# A nanobody against the strands and helix of an ACT domain

Exposed β-strands pose a mixed chemical problem: greasy side chains lie beside charged ones and beside backbone groups that need hydrogen-bond partners. The target here, a bacterial ACT domain-containing protein, offered such strands next to a helix and loop.

Target: MKLKQIVISIENSPTRLYNVIKAMGDAGINLRALNLVDTGAFGQLRLLVSDTAKARRILMEMSIPAFVNEVVATEIPDEPGSLANVMLPLLKAGIRIEFMYAYIGSSAGSAVMIFCFSDNDRAIEVLKENGIRILDATIFDIRE

Starting nanobody: EVQLVESGGGLVQAGGSLRLSCVASGITSSLKPMAWYRQPPGNERDWVATIDDDGTGYADSVKGRFTVSRDNAKNTLYLQMNSLEPEDTATYYCWDVDRKIWGQGTLVTVSS

A model of the two together, with the target as the first chain:
């Protein structure tokens, strides 16, 4: 069970980043989670949005370099050590975390982590075997 | 491990067509999100088109003239280029977005 994430290639340009964010808001699209990576000449804005198909259409109309990939959302206890407990079985299975970021606004006592793994399908199996809850788009109120 | 090889470039007259191919080797599953970029002589690499499981996207300069597609059974990405203009002259690269791997490029020259 995987979520759709929009990835936008943001070159080192504050104006392009602003234009994307403004366009999402003008279209009534909420940003459920985001992560920005900027390493100088290359940058990516990673978004979970309230309406993925609509956001994609808007980006296409703006001729912005965007694509959709898949990420995995997990619920973990909001306690010291909980992330390490999730990571250990993945490490033992030889599964790399390509990137991760937190989603804030989950229920009290829990945190939601968004992951992209080297092998998402295998990671899902490992997480389920270790009792880790995987969340789908309906929990986030995301239209995909 | 994963390698991308472009082909199909060449010299073509303005108004003509070319079809580029990008074959991905070493892939054990369906193609991930892929893109085409191009680098005009003396310029930076520019985005051309993107394809993923949910659709396609194009730069303004190529909309209506270029079509990206893929054949997952052959692990091959395509770019159909119609109504070519001299401004389309560039080295064209395929890009595996998730693996961050570029191909070596194929040169397209459009003469007027």
């Amino acid at each position: 069970m995987k979520l759709k994430q929009i990835v936008i290639s943001i070159e080192n340009s504050p104006t392009r980043l602003y234009n994307v964010i403004k366009a999402m808001g003008d279209a009534g699209i909420n940003l459920r989670a985001l992560n920005l990576v900027d390493t100088g000449a290359f940058g990516q804005l990673r978004l979970l949005v309230s309406d993925t198909a609509k956001a994609r259409r808007i980006l296409m109309e703006m001729s912005i370099p965007a694509f959709v990939n898949e990420v995995v959302a997990t619920e973990i206890p909001d306690e010291p050590g909980s992330l390490a407990n999730v990571m250990l079985p993945l490490l033992k299975a030889g599964i790399r975390i390509e990137f991760m970021y937190a989603y804030i606004g989950s229920s009290a006592g829990s945190a939601v982590m968004i992951f992209c793994f080297s092998d998402n399908d295998r990671a899902i199996e490992v997480l389920k075997e270790n009792g880790i809850r995987i969340l789908d788009a309906t929990i986030f109120d995301i239209r995909e | 491990e994963v390698q991308l090889v472009e082909s199909g470039g060449g010299l073509v007259q303005a108004g003509g067509s070319l079809r580029l191919s990008c074959v991905a080797s070493g892939i054990t599953s369906s193609l991930k999100p892929m893109a085409w970029y191009r680098q005009p002589p003396g310029n930076e690499r520019d985005w051309v088109a993107t394809i993923d499981d949910d659709g396609t996207g194009y730069a303004d300069s190529v909309k209506g003239r270029f079509t990206v597609s893929r054949d997952n059974a052959k692990n091959t990405l395509y770019l159909q280029m119609n109504s070519l203009e001299p401004e389309d002259t560039a080295t064209y690269y395929c890009w595996d977005v998730d693996r961050k791997i570029w191909g070596q490029g194929t040169l397209v020259t459009v003469s007027s």

The structures and the effects of each mutation were computed by a prediction model, not measured. Numbering is sequential along each chain, not by antibody convention. Each round mutated the template, the best nanobody so far, and its mutations were dropped unless I say otherwise.

## The three CDRs

Round 1 put arginine in place of Lys32, phenylalanine in place of Asp54 and methionine in place of Lys100, and my guess from the prediction was that binding strengthened. In CDR2, Phe54 gave up a salt bridge to target Lys4 but lay against target Lys4, Thr52, Ala53, Arg56 and Val68. The other two positions gained steady partners: Arg32 hydrogen-bonded to the backbone of target Phe117 and Ser118, and Met100 met target Val37 and Gln44. The pose shifted, and extra burial plausibly helped. All three entered the template.

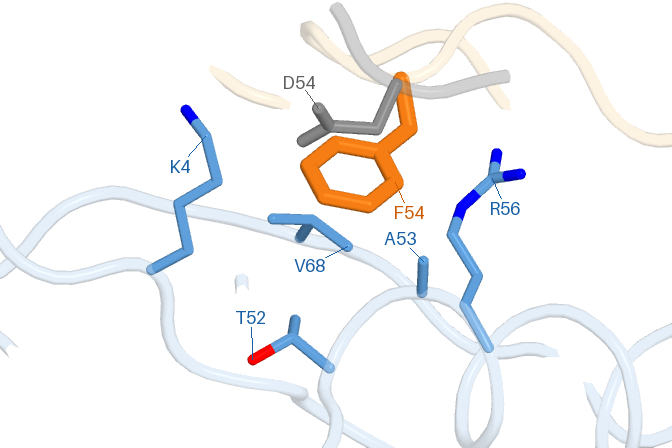
Phenylalanine (orange) in place of Asp54 (gray), with target Lys4, Thr52, Ala53, Arg56 and Val68 (blue). In every panel, a dashed line is a polar contact in that particular model; the text goes by what most predictions agree on, which may be fewer bonds.

In round 2, swapping in tyrosines for Asp52 and Asp98 and lysine for Arg99 left a far weaker predicted binder. No reliable pose emerged. In the template, Asp52 of CDR2 had formed a salt bridge with target Arg56 and a hydrogen bond to the target's Val68 backbone. In CDR3, Asp98 had bonded to target Asn69, and Arg99 had paired with target Glu98. Any of these may have mattered.

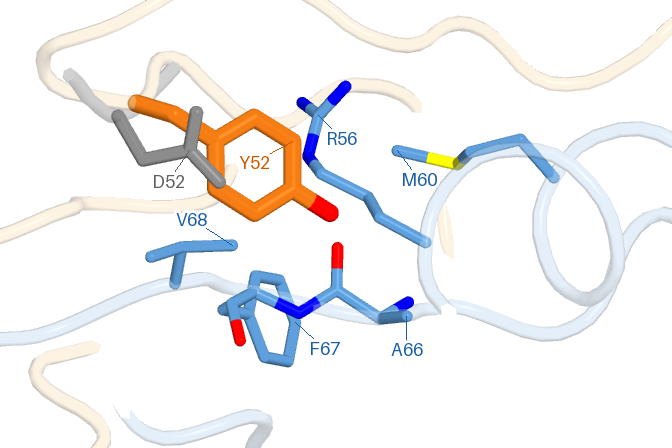
Tyrosine in place of Asp52, laid onto the template's pose, with target Arg56, Phe67 and Val68.

In round 3, phenylalanine in place of Asp52, leucine in place of Phe54 and proline in place of Gly55 were expected to lower affinity sharply. Again the model could not place the binder. Phenylalanine cannot pair with target Arg56, leucine offers less surface than Phe54, and proline may have strained CDR2 where glycine had only brushed that arginine.

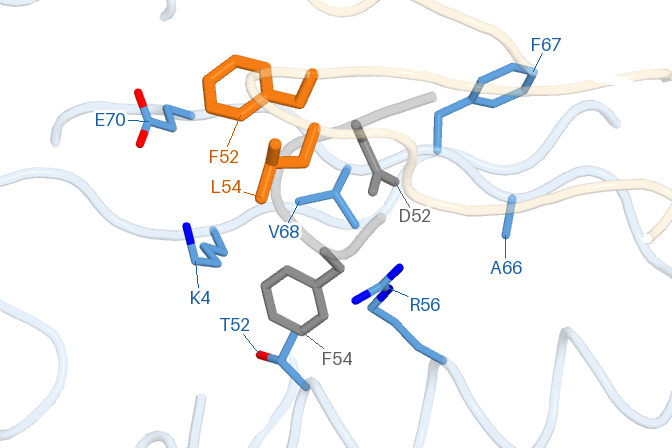
Phenylalanine in place of Asp52 and leucine in place of Phe54, with target Lys4, Arg56, Phe67 and Val68.

## Around target Phe67

With asparagine in place of Val97 in round 4, the predicted complex was likely looser. This CDR3 position still touched target Val7 and Phe67, kept its backbone bond to target Gln44 and added another bond to that residue. Perhaps this did not repay burying an amide, and Phe54 also lost target Thr52 and Ala53.

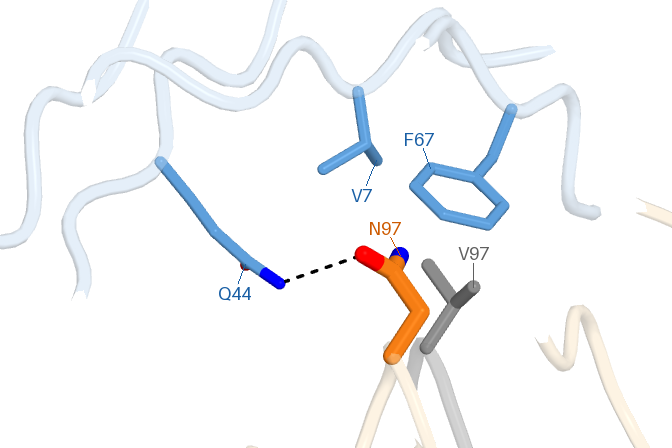
Asparagine in place of Val97, with target Val7, Gln44 and Phe67.

Round 5's asparagine in place of Asp52, isoleucine in place of Val97 and tyrosine in place of Arg99 were predicted to make a much poorer binder. There was no trustworthy pose. Isoleucine preserved valine's greasy character, so I suspected the loss of the charges that had paired with target Arg56 and Glu98.

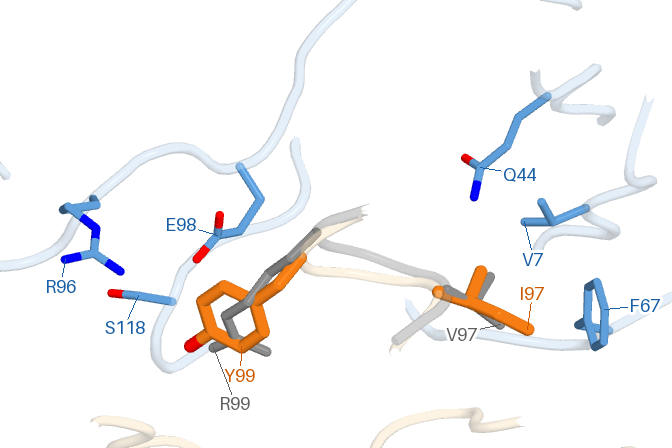
Isoleucine in place of Val97 and tyrosine in place of Arg99, laid onto the template's pose, with target Val7, Phe67, Arg96 and Glu98.

With asparagine in place of Pro33 in round 6, modelled binding appeared diminished. This CDR1 proline had rested on target Val68 and Asn69, whereas asparagine touched target Phe67 and hydrogen-bonded to Asn69. Framework Tyr37 lost its bond to target Ser9, which may have offset the gain.

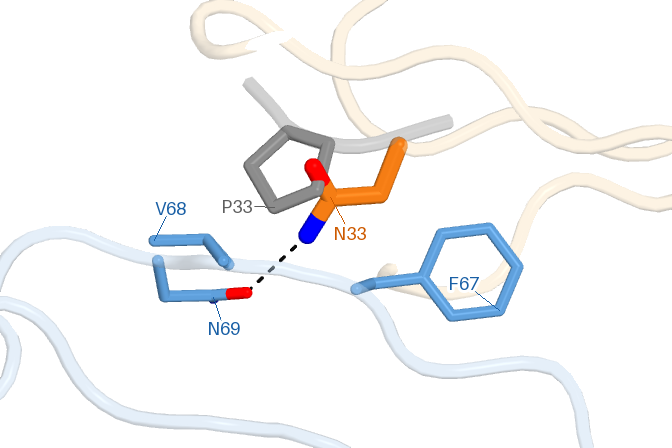
Asparagine in place of Pro33, with target Phe67, Val68 and Asn69.

Round 7 combined asparagines in place of Pro33 and Val97 with phenylalanine in place of Thr50, and my reading of the prediction was that binding strengthened. In a shifted pose, Phe50 of CDR2 added target Pro65 to threonine's partners, Met60 and Phe67, a nonpolar patch well suited to a ring. Both asparagines touched target Phe67, and Asn97 traded target Val7 for a hydrogen bond to Ser9. Each asparagine had fared worse alone, which pointed to Phe50 or to cooperation among the three, but Phe50 was never tested singly. All three were carried forward.

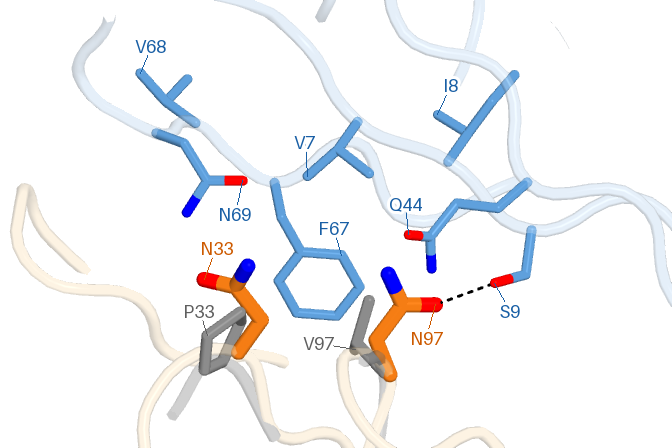
Asparagines in place of Val97 and Pro33, with the old binder laid onto the new pose and target Ser9, Gln44, Phe67 and Asn69.

In round 8, swapping in leucine for Met34 left a binder predicted to be about equally good. Both side chains only grazed target Phe67, so this conservative CDR1 exchange probably had little to alter. The template kept methionine.

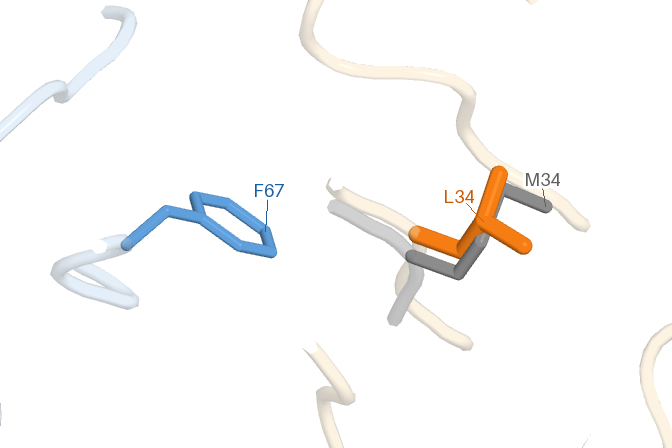
Leucine in place of Met34, with target Phe67.

## The strands and the neighbouring loop

In round 9, isoleucine in place of Phe54, tyrosine in place of Asn97 and glutamine in place of Met100 were expected to lower affinity. Tyr97 lay against target Ile8, Ser9, Pro65 and Phe67, and Gln100 bonded to Ser9 instead of touching target Thr39 and Gln44. Ile54 no longer reached target Glu70. The pose shifted, and framework Trp47 lost target Met60, Ser63 and Pro65, so new packing apparently came at the expense of old.

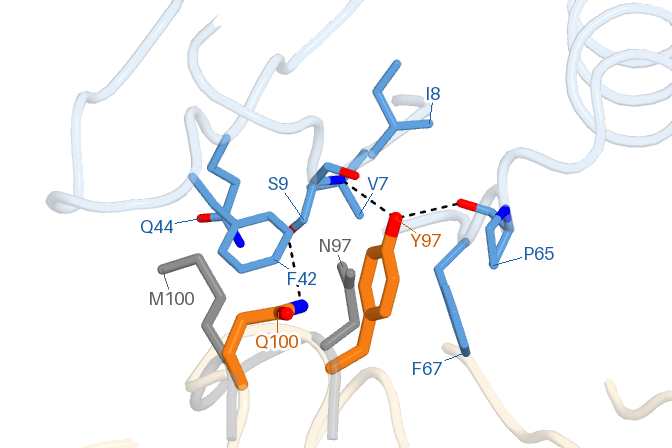
Tyrosine in place of Asn97 and glutamine in place of Met100, with target Ser9, Gln44, Pro65 and Phe67.

With proline in place of Asn33, valine in place of Phe50 and leucine in place of Phe54 in round 10, the computed complex was likely looser. Pro33 added target Asn69, but Val50 fell short of target Pro65, and Leu54 exchanged target Lys4 and Glu70 for Arg56. The binder moved, and Asn97 lost its bonds to target Ser9 and Gln44. The smaller side chains may have supported the pose less well.

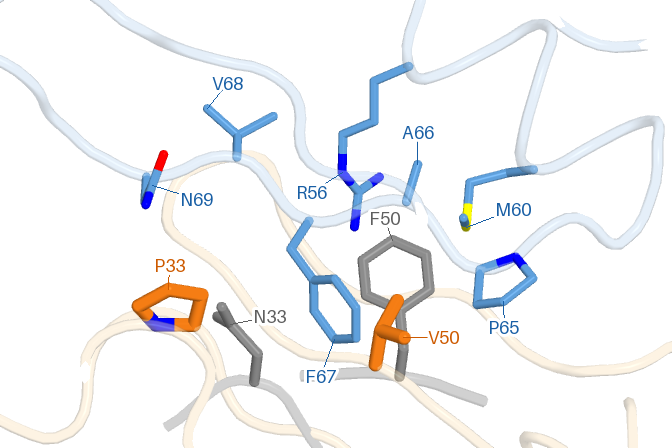
Valine in place of Phe50 and proline in place of Asn33, with target Met60, Pro65, Phe67 and Asn69.

## CDR2, its neighbours and the target helix

Round 11's valine in place of Asp52 was predicted to make a far poorer binder. This single mutation left no dependable pose. Valine can neither pair with target Arg56 nor bond to the Val68 backbone, and losing that double anchor could also explain rounds 2, 3 and 5.

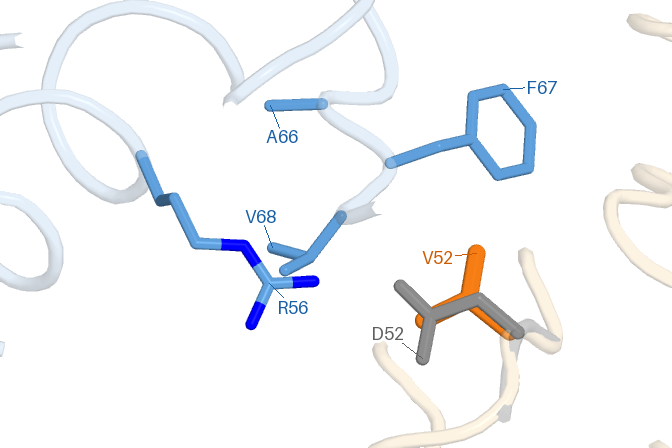
Valine in place of Asp52, laid onto the template's pose, with target Arg56, Ala66, Phe67 and Val68.

With tyrosine in place of Asn33, alanine in place of Ile51 and threonine in place of Asn97 in round 12, modelled binding appeared greatly diminished. The model settled on no pose. Tyrosine might have crowded target Phe67, and threonine might have missed target Ser9. Ile51 had hardly met the target, but could have braced CDR2.

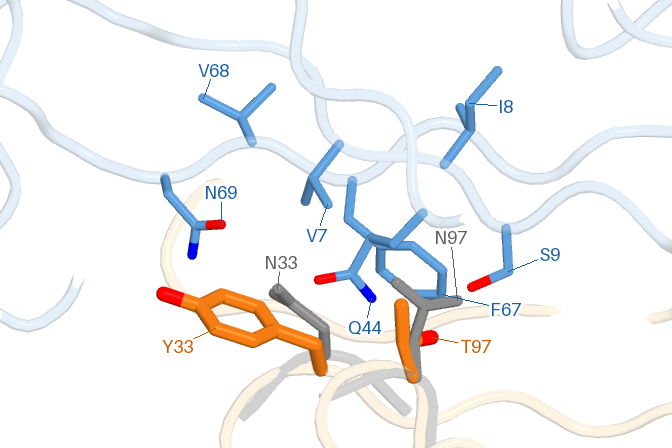
Threonine in place of Asn97 and tyrosine in place of Asn33, laid onto the template's pose, with target Ser9, Gln44 and Phe67.

Round 13 put lysine in place of Arg32, threonine in place of Phe50 and glutamate in place of Phe54, and my guess from the prediction was that binding weakened severely. Lys32 lost only a glancing contact with target Asn69. Thr50 kept the ring's partners, and Glu54 left target Glu70 but formed a salt bridge with Lys4. These contacts hardly explained the drop, though removing two rings probably reduced burial.

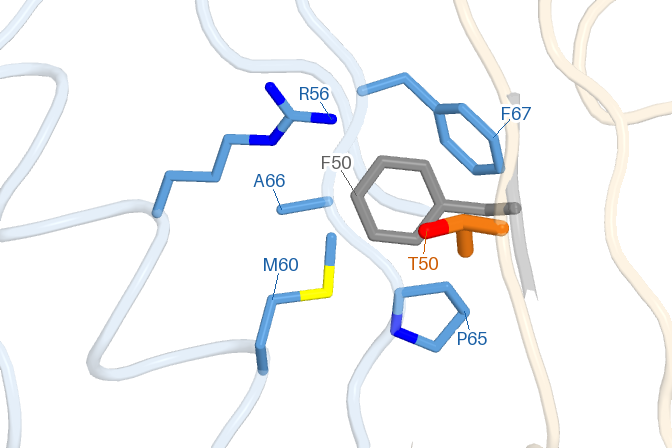
Threonine in place of Phe50, with target Met60, Pro65, Ala66 and Phe67.

In round 14, swapping in alanine for Gly57 left a stronger predicted binder. Glycine had no steady partner and alanine only brushed target Met60, but Phe50 gained target Ala66 and Phe54 gained target Asn69. The methyl group may have steadied CDR2. Ala57 joined the template.

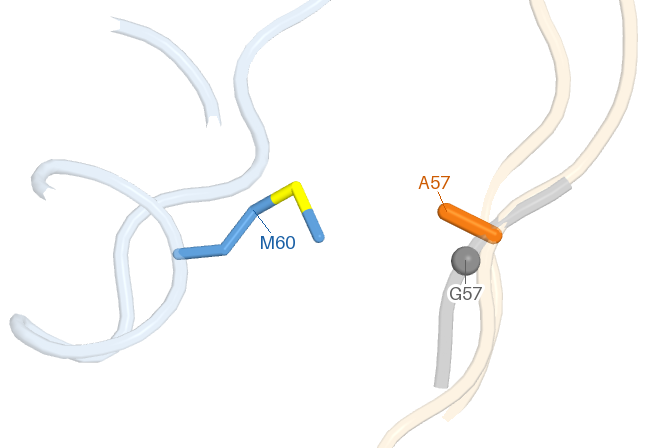
Alanine in place of Gly57, with target Met60.

In round 15, valine in place of Ile51, threonine in place of Asp52 and phenylalanine in place of Met100 were expected to lower affinity drastically. No convincing pose remained. Ile51 had been peripheral, and a ring might have fitted poorly where Met100 met target Thr39 and Gln44, but losing the charge opposite target Arg56 was the likeliest cause.

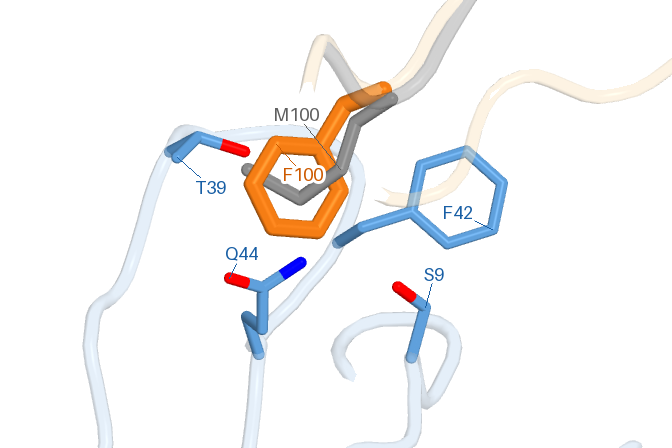
Phenylalanine in place of Met100, laid onto the template's pose, with target Ser9, Thr39, Phe42 and Gln44.

## What this target wants

The best design came from round 14 and carried Arg32, Asn33, Phe50, Phe54, Ala57, Asn97 and Met100. It was predicted to bind far better than the start, with moderate confidence in its interface.

Final nanobody: EVQLVESGGGLVQAGGSLRLSCVASGITSSLRNMAWYRQPPGNERDWVAFIDDFGTAYADSVKGRFTVSRDNAKNTLYLQMNSLEPEDTATYYCWDNDRMIWGQGTLVTVSS

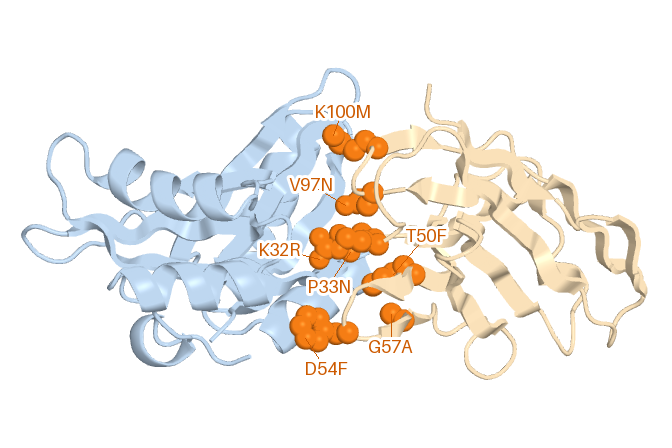
The final complex, with the target pale blue, the binder pale orange and side chains differing from the start as orange spheres.

The predictions favored, above all, aspartate at binder position 52, linking target Arg56 and the Val68 backbone. Around it they favored aromatic packing: Phe50 and Trp47 on the target's Met60 and Pro65 patch, and Phe54 across target Lys4, Val68 and Glu70, although neither phenylalanine was tested alone. Alanine was preferred to glycine at 57. In CDR3, the favored design had flexible, nonpolar Met100 against target Thr39 and Gln44, and Asn97 bonded to target Ser9. The asparagines at 33 and 97 were favored only in combination with Phe50. The predictions argued against replacing Asp52, against combinations that removed either phenylalanine, and against assuming that an added hydrogen bond or salt bridge would improve the whole interface.